# Tuning an antibody against Elongin-A

The target is Elongin-A, or possibly one domain of it, from the flowering-plant group Pentapetalae. The binding site is a mostly helical surface that mixes charged and hydrophobic side chains.

Target sequence: MYVEKRSRNIADKSETRKTPSLVDLCVRTVIDNVRYLGDVGETDSHLLERILPHCTVDQLLHVETSTKGRDLSSVTDKLWKNFYELQFGRESMKIVIERMKLKKVSFRWRQLYEAKLKDVQEAENKAIDRLKQLYKKEDARMFLVL

Starting antibody variable domains: VH: QVQLQQPGTDLVKPGASVKLSCKASGYSFNYVPIHWVKQRPGQGLEWIGNILTYDDYTNQNEKFKNKATLTVDKSSSTAYMHLSSLTSEDSAVYYCAIMNQVFNYWGQGTTLTVSS VL: DIVMTQSQKFMSTSVGDRVSVTCKASQNIGNYLAWYQQKPGQSPKALIYSASKRQSGVPDRFTGSGSGTDFTLTISDVQSEDLTEYFCEQHFSTPFTFGGGTKLEIK

Backbone model:
Amino acid sequence: MYVEKRSRNIADKSETRKTPSLVDLCVRTVIDNVRYLGDVGETDSHLLERILPHCTVDQLLHVETSTKGRDLSSVTDKLWKNFYELQFGRESMKIVIERMKLKKVSFRWRQLYEAKLKDVQEAENKAIDRLKQLYKKEDARMFLVL
Amino acid sequence: QVQLQQPGTDLVKPGASVKLSCKASGYSFNYVPIHWVKQRPGQGLEWIGNILTYDDYTNQNEKFKNKATLTVDKSSSTAYMHLSSLTSEDSAVYYCAIMNQVFNYWGQGTTLTVSS
Amino acid sequence: DIVMTQSQKFMSTSVGDRVSVTCKASQNIGNYLAWYQQKPGQSPKALIYSASKRQSGVPDRFTGSGSGTDFTLTISDVQSEDLTEYFCEQHFSTPFTFGGGTKLEIK
């Protein structure tokens, strides 16, 4: 009996049904539980690149703020850029990119996201407050007309 | 702006298969999972699963593991859902959607009708 | 699977009223709760995320409250365009699940 090296049968099975590695099973488990992620410690960046894209905005923020003594921006900055684009649009993102180039400054996209979100919320609050003041003014006018 | 474009309707026979598409535009496709949601007439919404283009990782509702297969095509920024062995229970509107803190972007939905 | 229960399928109300739509989770989901509005023939529209935070562009008459298992969407000063259907949704764990919906109708 001879053994056919990595025969067509073995290659076919490998191609159609790949058995997950232990690492792949662990990564899958972490992805299914990203809501519990906090301090990721010294977890290898290439594993974080497979895991952290599955976070929501709040989950990603929690991971970064919970991880002490480690800057995760090499993995997370592109994710925050995507969140910025999704929330505020491609044109806003392009303006920010161009402004950073022109001014020769660099900000993390989390900082830009949080700043822009605050600006939008403040603008909405100002618009609401102005409408409330108009209603107060109109109410007083209605009272005086009686 | 961010758009998820889906065909409006599809009519298929029982026992057939169909491949529903969701073309994304206005954002960078690779690092944002695409979710799929089913809605039958007069019933609630059911999450089918999601797929992330970056690593082709799929997370699927166990209810749909043998019904739906999720794939992506990076070159066309298009997500696909293949539905097999169609029955009348598969007649529904199928949405694709994006979540950053909530499902804040939805396709218009594809109305699938399975009828002989 | 986490079951999201909206015990009232229909609620009658009038323009100008204050109405509360409830949603109960079968286990503690923290604040991983969202509210959606859906008009006939349209895709769902996000109203509330993280149980209590209003999406940008959503009128301030919509407020979300609760945490853990019991959640409420309150609509103050109901407008005619608000007489439609509302769903809660959890994304605490997969599979993500939706409530059965509550339709607001004119009284």

Numbering is sequential along each chain. Antibody residues are marked heavy or light, and all others belong to the target. The structures are modeled, so every binding effect here is a prediction rather than a measurement.

## 1. Heavy S28->K and N100->D

Heavy S28 hydrogen-bonds to E85, while heavy N100 packs against F83 and bonds to Q87 and the V57 backbone. What happens if both become charged, through S28->K and N100->D?

Predicted affinity falls sharply, and the antibody no longer settles into a reliable pose. Burying aspartate beside F83 may be costly, or lysine may fit poorly where serine sat.

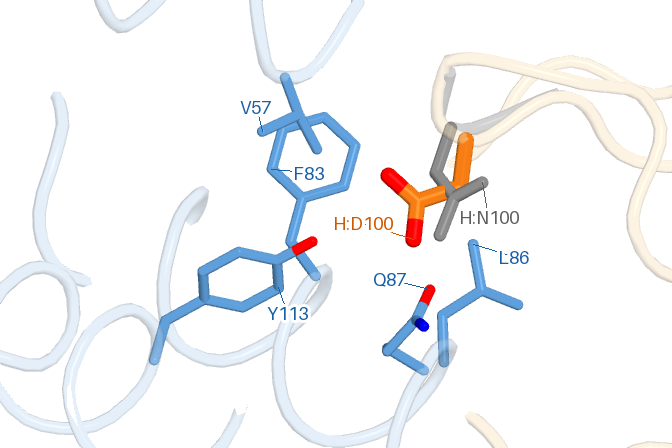
Heavy N100->D near target V57, F83, L86 and Q87, with the old side chain gray, the new one orange and the target blue. Each close-up shows one of several predicted models, with close polar atoms joined by dashes; the text follows the consensus of the predictions, so the two can differ.

## 2. Heavy S28->H and light F92->E

Light F92 rests against R35 and Y36, and its backbone bonds to R35. Does light F92->E suit that arginine when heavy S28->H also replaces the serine bonded to E85?

The pair is expected to reduce affinity greatly, leaving no trustworthy pose. Both candidates that enlarge heavy S28 fare badly, hinting that it needs to be small, though each carries another mutation.

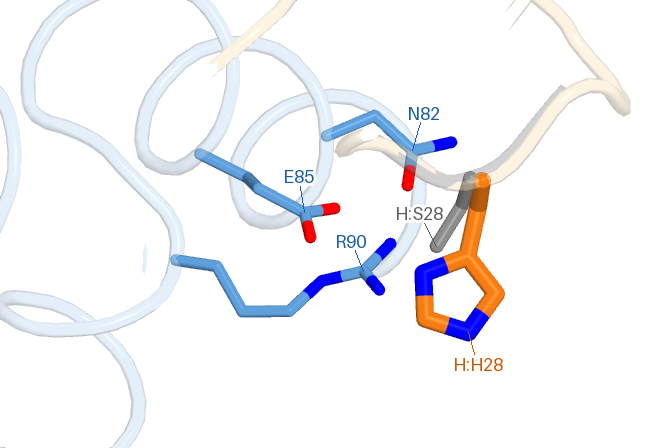
Heavy S28->H beside target N82, E85 and R90.

## 3. Heavy L52->F and Q101->N

Heavy L52 lies against P53 and H54. Heavy Q101 touches V57 and D58, bonding to the latter. How do a new ring, L52->F, and a shorter amide, Q101->N, fare together?

Predicted affinity rises, and this becomes the working design. Heavy F52 packs on H54, and heavy N101 still bonds to D58. Heavy Y54 trades its bond to E49 for packing on P53, heavy D55 gains a bond to H54, and heavy N100 loses its backbone pairing with V57. A better fit around P53 and H54 may explain the gain.

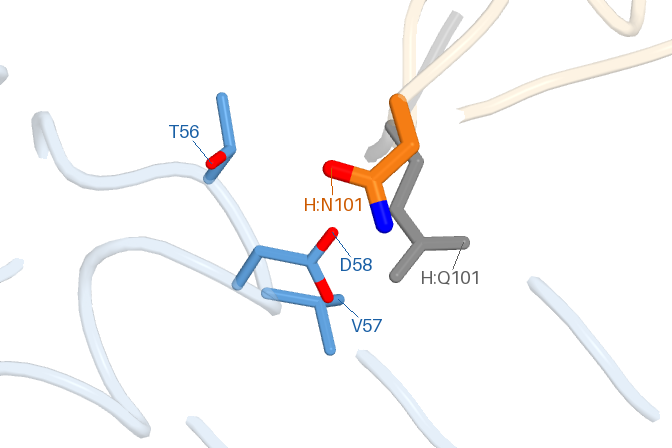
Heavy Q101->N beside target T56, V57 and D58.

## 4. Light S56->A

Light S56, in CDR-L2, hydrogen-bonds to E124. What does removing its hydroxyl with S56->A do?

Predicted affinity holds steady, and the serine stays. Alanine only grazes E124, while light Y32 gains a bond to Q59. The serine's bond may be worth little, as is common where water can substitute.

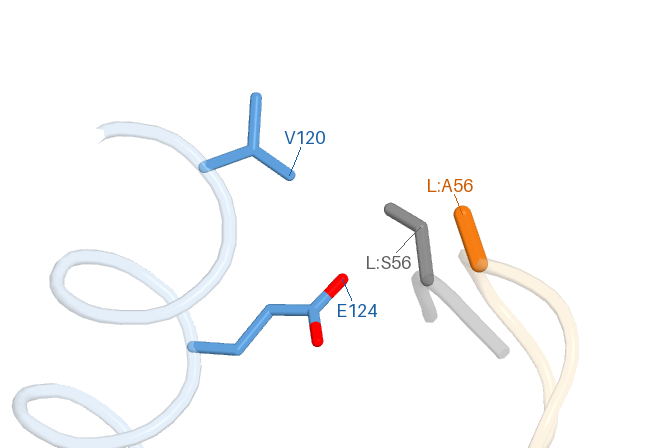
Light S56->A near target V120 and E124.

## 5. Heavy V32->W and light S93->E

Heavy V32 contacts L86, and light S93 just brushes R35. Does the interface benefit from the bulk of heavy V32->W and the charge of light S93->E?

Little change in affinity is expected, so neither is kept. The tryptophan spreads across N82, F83 and L86, and the glutamate forms a salt bridge with R35. Heavy Y31 loses L79 but bonds to K78. The costs of rearrangement and shedding water may offset the added contacts.

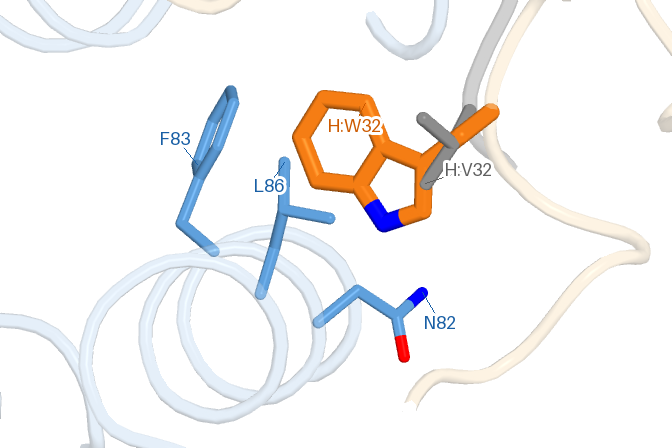
Heavy V32->W beside target N82, F83 and L86.

## 6. Heavy Y57->G

In CDR-H2, heavy Y57 packs against R28, I31 and H54, and bonds to D32 and the R28 backbone. Can Y57->G remove this side chain without cost?

Predicted affinity falls steeply, and the candidate is dropped. Glycine makes no lasting contact, the pose shifts, and heavy D55 loses its bond to H54. The tyrosine probably anchors the loop, combining a broad ring with a hydrogen-bonding tip.

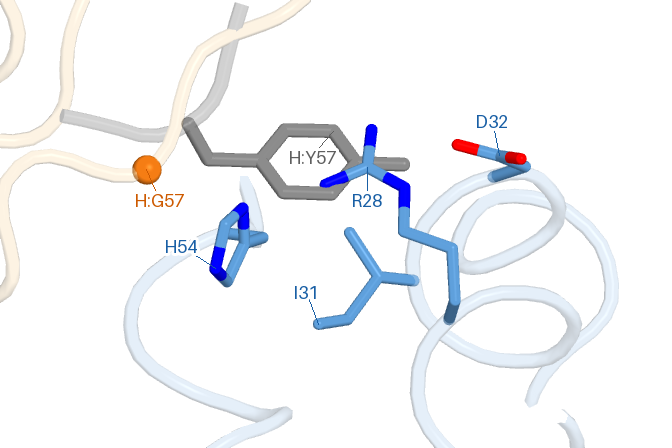
Heavy Y57->G near target R28, I31, D32 and H54.

## 7. Heavy P33->H

Heavy P33, in CDR-H1, has no consistent contact with the target. What follows from P33->H?

This mutation is expected to enhance affinity and joins the working design. Histidine only skims P53 and H54, but heavy Y31 gains a backbone bond to N82, heavy F52 reaches P53, and light Y32 bonds to Q59. Heavy V32 leaves L86. The benefit may be indirect, with the loop settling differently once freed from proline's rigid ring.

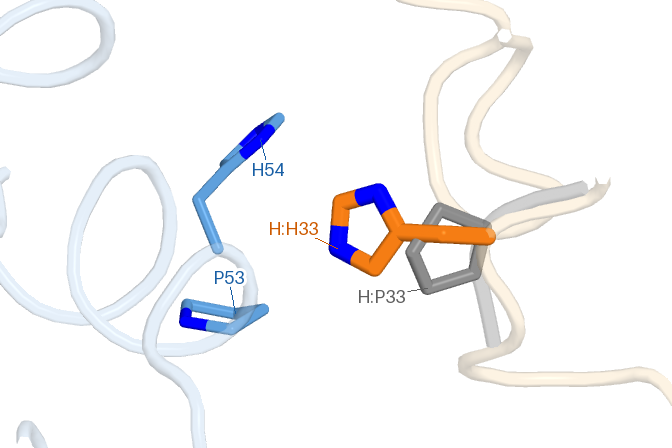
Heavy P33->H beside target P53 and H54.

## 8. Heavy Y27->Q, S28->N, Y31->K and D55->E

Heavy Y27 touches E85, L86 and R90, heavy S28 bonds to E85, heavy Y31 covers P53, L79 and N82, and heavy D55 bonds to H54. How does the site respond to Y27->Q, S28->N, Y31->K and D55->E together?

A large fall in affinity is predicted, with no dependable pose, and the working design stands. Losing the heavy Y31 ring and enlarging heavy S28 are plausible causes, but this candidate cannot separate them from the other mutations.

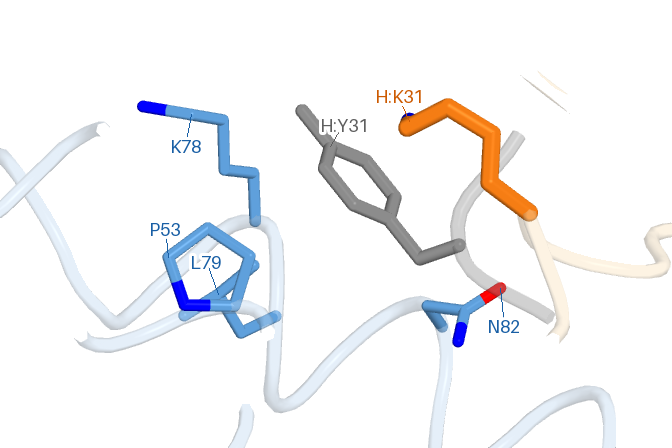
Heavy Y31->K, laid onto the working design's pose, near target P53, K78, L79 and N82.

## 9. Heavy V32->I and light F96->I

Neither heavy V32 nor light F96 now touches the target steadily. Do heavy V32->I and light F96->I make a difference?

Predicted affinity is essentially unchanged, and both are set aside. Heavy I32 only just reaches L86, light I96 stays out of contact, and heavy H33 packs on H54. Both mutated positions seem peripheral to binding.

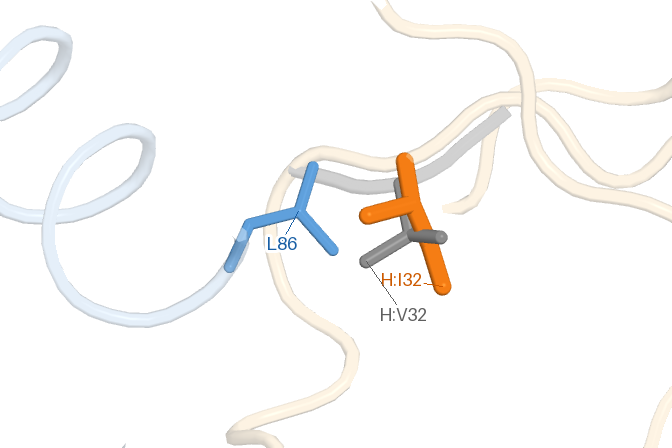
Heavy V32->I near target L86.

## 10. Heavy F52->V and Y54->F, light F92->I and S93->H

Heavy F52 contacts P53 and H54, and heavy Y54 touches P53 and bonds to the E49 backbone. Light F92 packs on R35, which light S93 grazes. What comes of combining heavy F52->V and Y54->F with light F92->I and S93->H?

Predicted affinity rises, and all four are carried forward. Heavy V52 retains H54 and heavy F54 retains P53. Light I92 preserves the backbone bond to R35, and light H93 bonds to that arginine too. Heavy H33 now packs on H54 and bonds to the P53 backbone, while heavy N101 adds a bond to the D58 backbone. The smaller valine may give heavy H33 room, though no mutation can be credited alone.

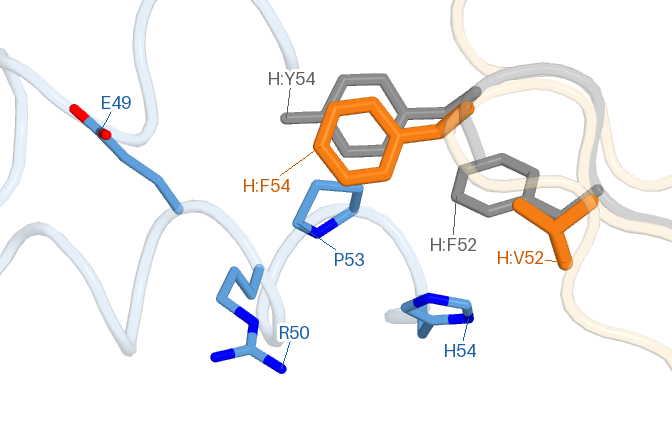
Heavy Y54->F and F52->V near target E49, R50, P53 and H54.

## 11. Light H93->L

Light H93 hydrogen-bonds to R35. Does a nonpolar replacement, H93->L, matter?

Affinity is expected to stay level, so histidine remains. Leucine hardly meets R35, and light G57 loses its backbone bond to E124. Together with the earlier glutamate, this suggests that light position 93 is tolerant.

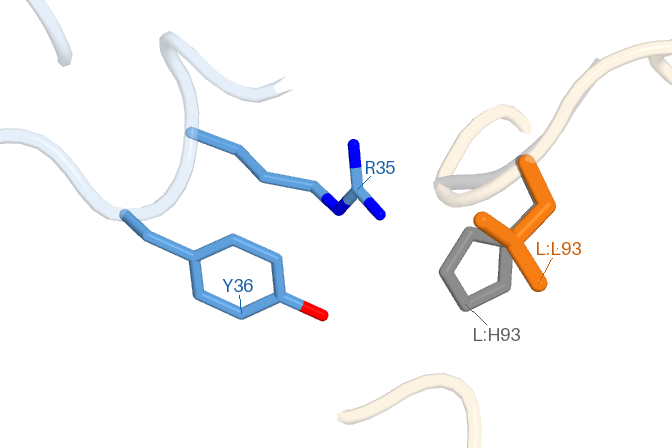
Light H93->L near target R35 and Y36.

## 12. Heavy Y27->Q and Y105->F, light K53->R

Heavy Y27 lies along N82, E85 and L86, bonding to N82 and, through its backbone, R90. Heavy Y105 packs on L86 and bonds to its backbone, while light K53 scarcely reaches D58. How do heavy Y27->Q, heavy Y105->F and light K53->R work together?

The trio is expected to enhance affinity and enters the working design. Heavy Q27 keeps the N82 and R90 bonds and takes over bonding to the L86 backbone, while heavy F105 still packs on L86. Light R53 forms a salt bridge with D58, perhaps thanks to arginine's longer reach. Their separate shares are unknown, but heavy Y27->Q alone is now an unlikely explanation for candidate 8.

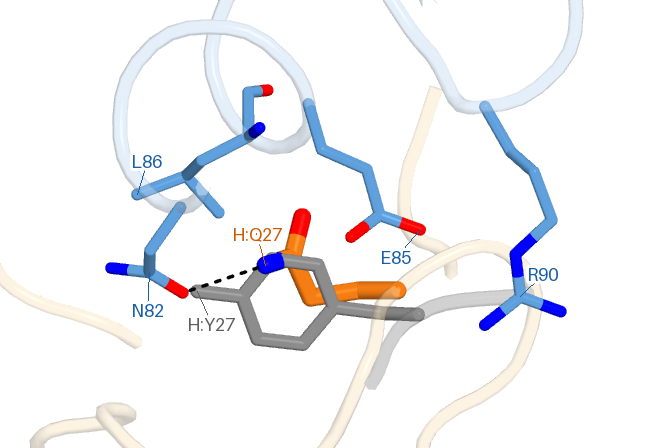
Heavy Y27->Q beside target N82, E85, L86 and R90.

## 13. Heavy Y31->R

Heavy Y31 nestles among P53, K78, L79 and N82, with a backbone bond to N82. Can arginine take its place through Y31->R?

Predicted affinity falls heavily, no convincing pose emerges, and tyrosine stays. This mutation acts alone and echoes the lysine of candidate 8. A flexible, positive side chain probably suits neither the nonpolar P53 and L79 nor the positive K78.

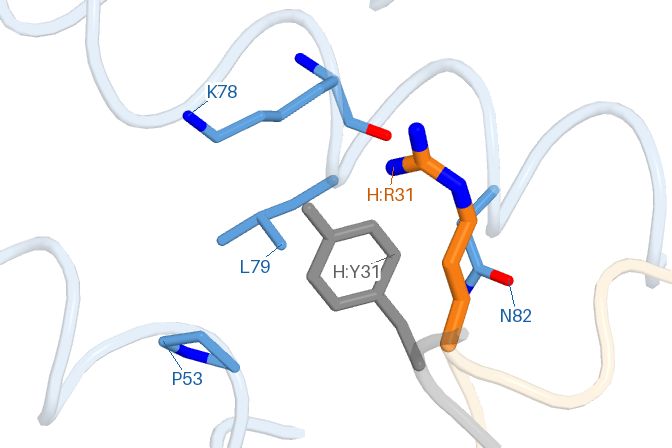
Heavy Y31->R, laid onto the working design's pose, near target P53, K78, L79 and N82.

## 14. Heavy H33->A, F54->N and N100->Y, light Y32->L

Heavy H33 engages P53 and H54, heavy F54 rests on P53, heavy N100 sits among V57, F83 and L86, and light Y32 packs on R35. What results from heavy H33->A, F54->N and N100->Y plus light Y32->L?

They are expected to reduce affinity substantially and are not kept. Heavy A33 loses contact, light L32 barely meets R35, and heavy N101 loses a bond to T56. Heavy N54 still touches P53, and heavy Y100 extends its packing to Q87. The losses may outweigh that addition, or the tyrosine may crowd its neighbors.

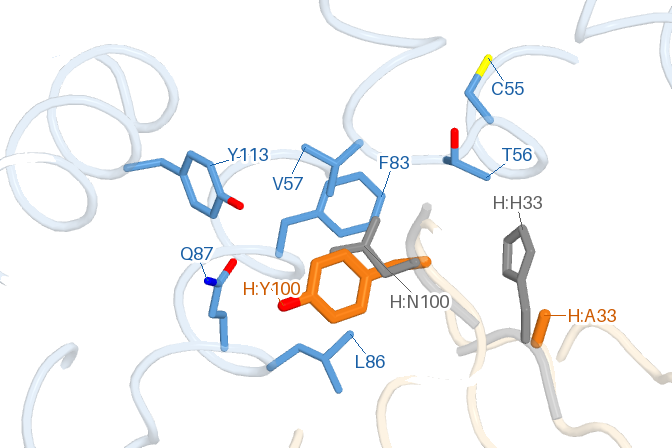
Heavy N100->Y and H33->A near target C55, T56, V57, F83, L86 and Q87.

## What this target wants

Candidate 12 is the best design, with a confidently modeled interface and much higher predicted affinity than the start. It carries heavy Y27->Q, P33->H, L52->V, Y54->F, Q101->N and Y105->F, with light K53->R, F92->I and S93->H.

Final sequences: VH: QVQLQQPGTDLVKPGASVKLSCKASGQSFNYVHIHWVKQRPGQGLEWIGNIVTFDDYTNQNEKFKNKATLTVDKSSSTAYMHLSSLTSEDSAVYYCAIMNNVFNFWGQGTTLTVSS VL: DIVMTQSQKFMSTSVGDRVSVTCKASQNIGNYLAWYQQKPGQSPKALIYSASRRQSGVPDRFTGSGSGTDFTLTISDVQSEDLTEYFCEQHIHTPFTFGGGTKLEIK

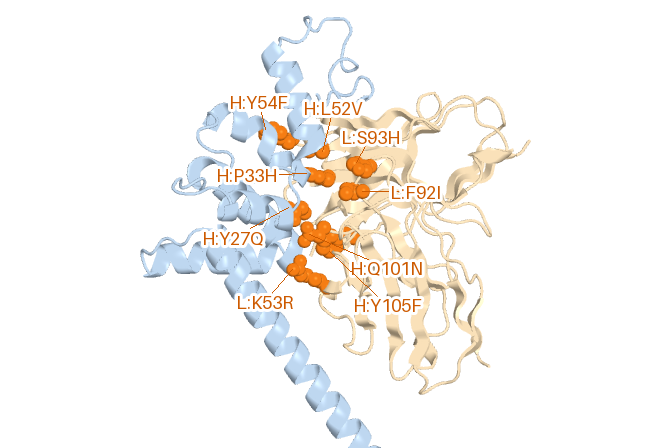
The final complex, with the target pale blue, the antibody pale orange and side chains that differ from the start as orange spheres.

The predictions most clearly favor tyrosine at heavy 31, against P53, K78, L79 and N82, and at heavy 57, against I31, D32 and H54. They also favor histidine at heavy 33, beside P53 and H54.

Grouped mutations lend weaker support to hydrophobic side chains at heavy 52, 54 and 105 and light 92. They point to neutral amides at heavy 27, 100 and 101, a small serine at heavy 28 facing E85, and arginine at light 53 opposite D58.

Heavy 32 and light 56, 93 and 96 appear tolerant, and extra contacts there need not raise predicted affinity. The models argue against positive charge at heavy 31 and stripping the side chain from heavy 57, and more tentatively against enlarging heavy 28 or replacing heavy N100.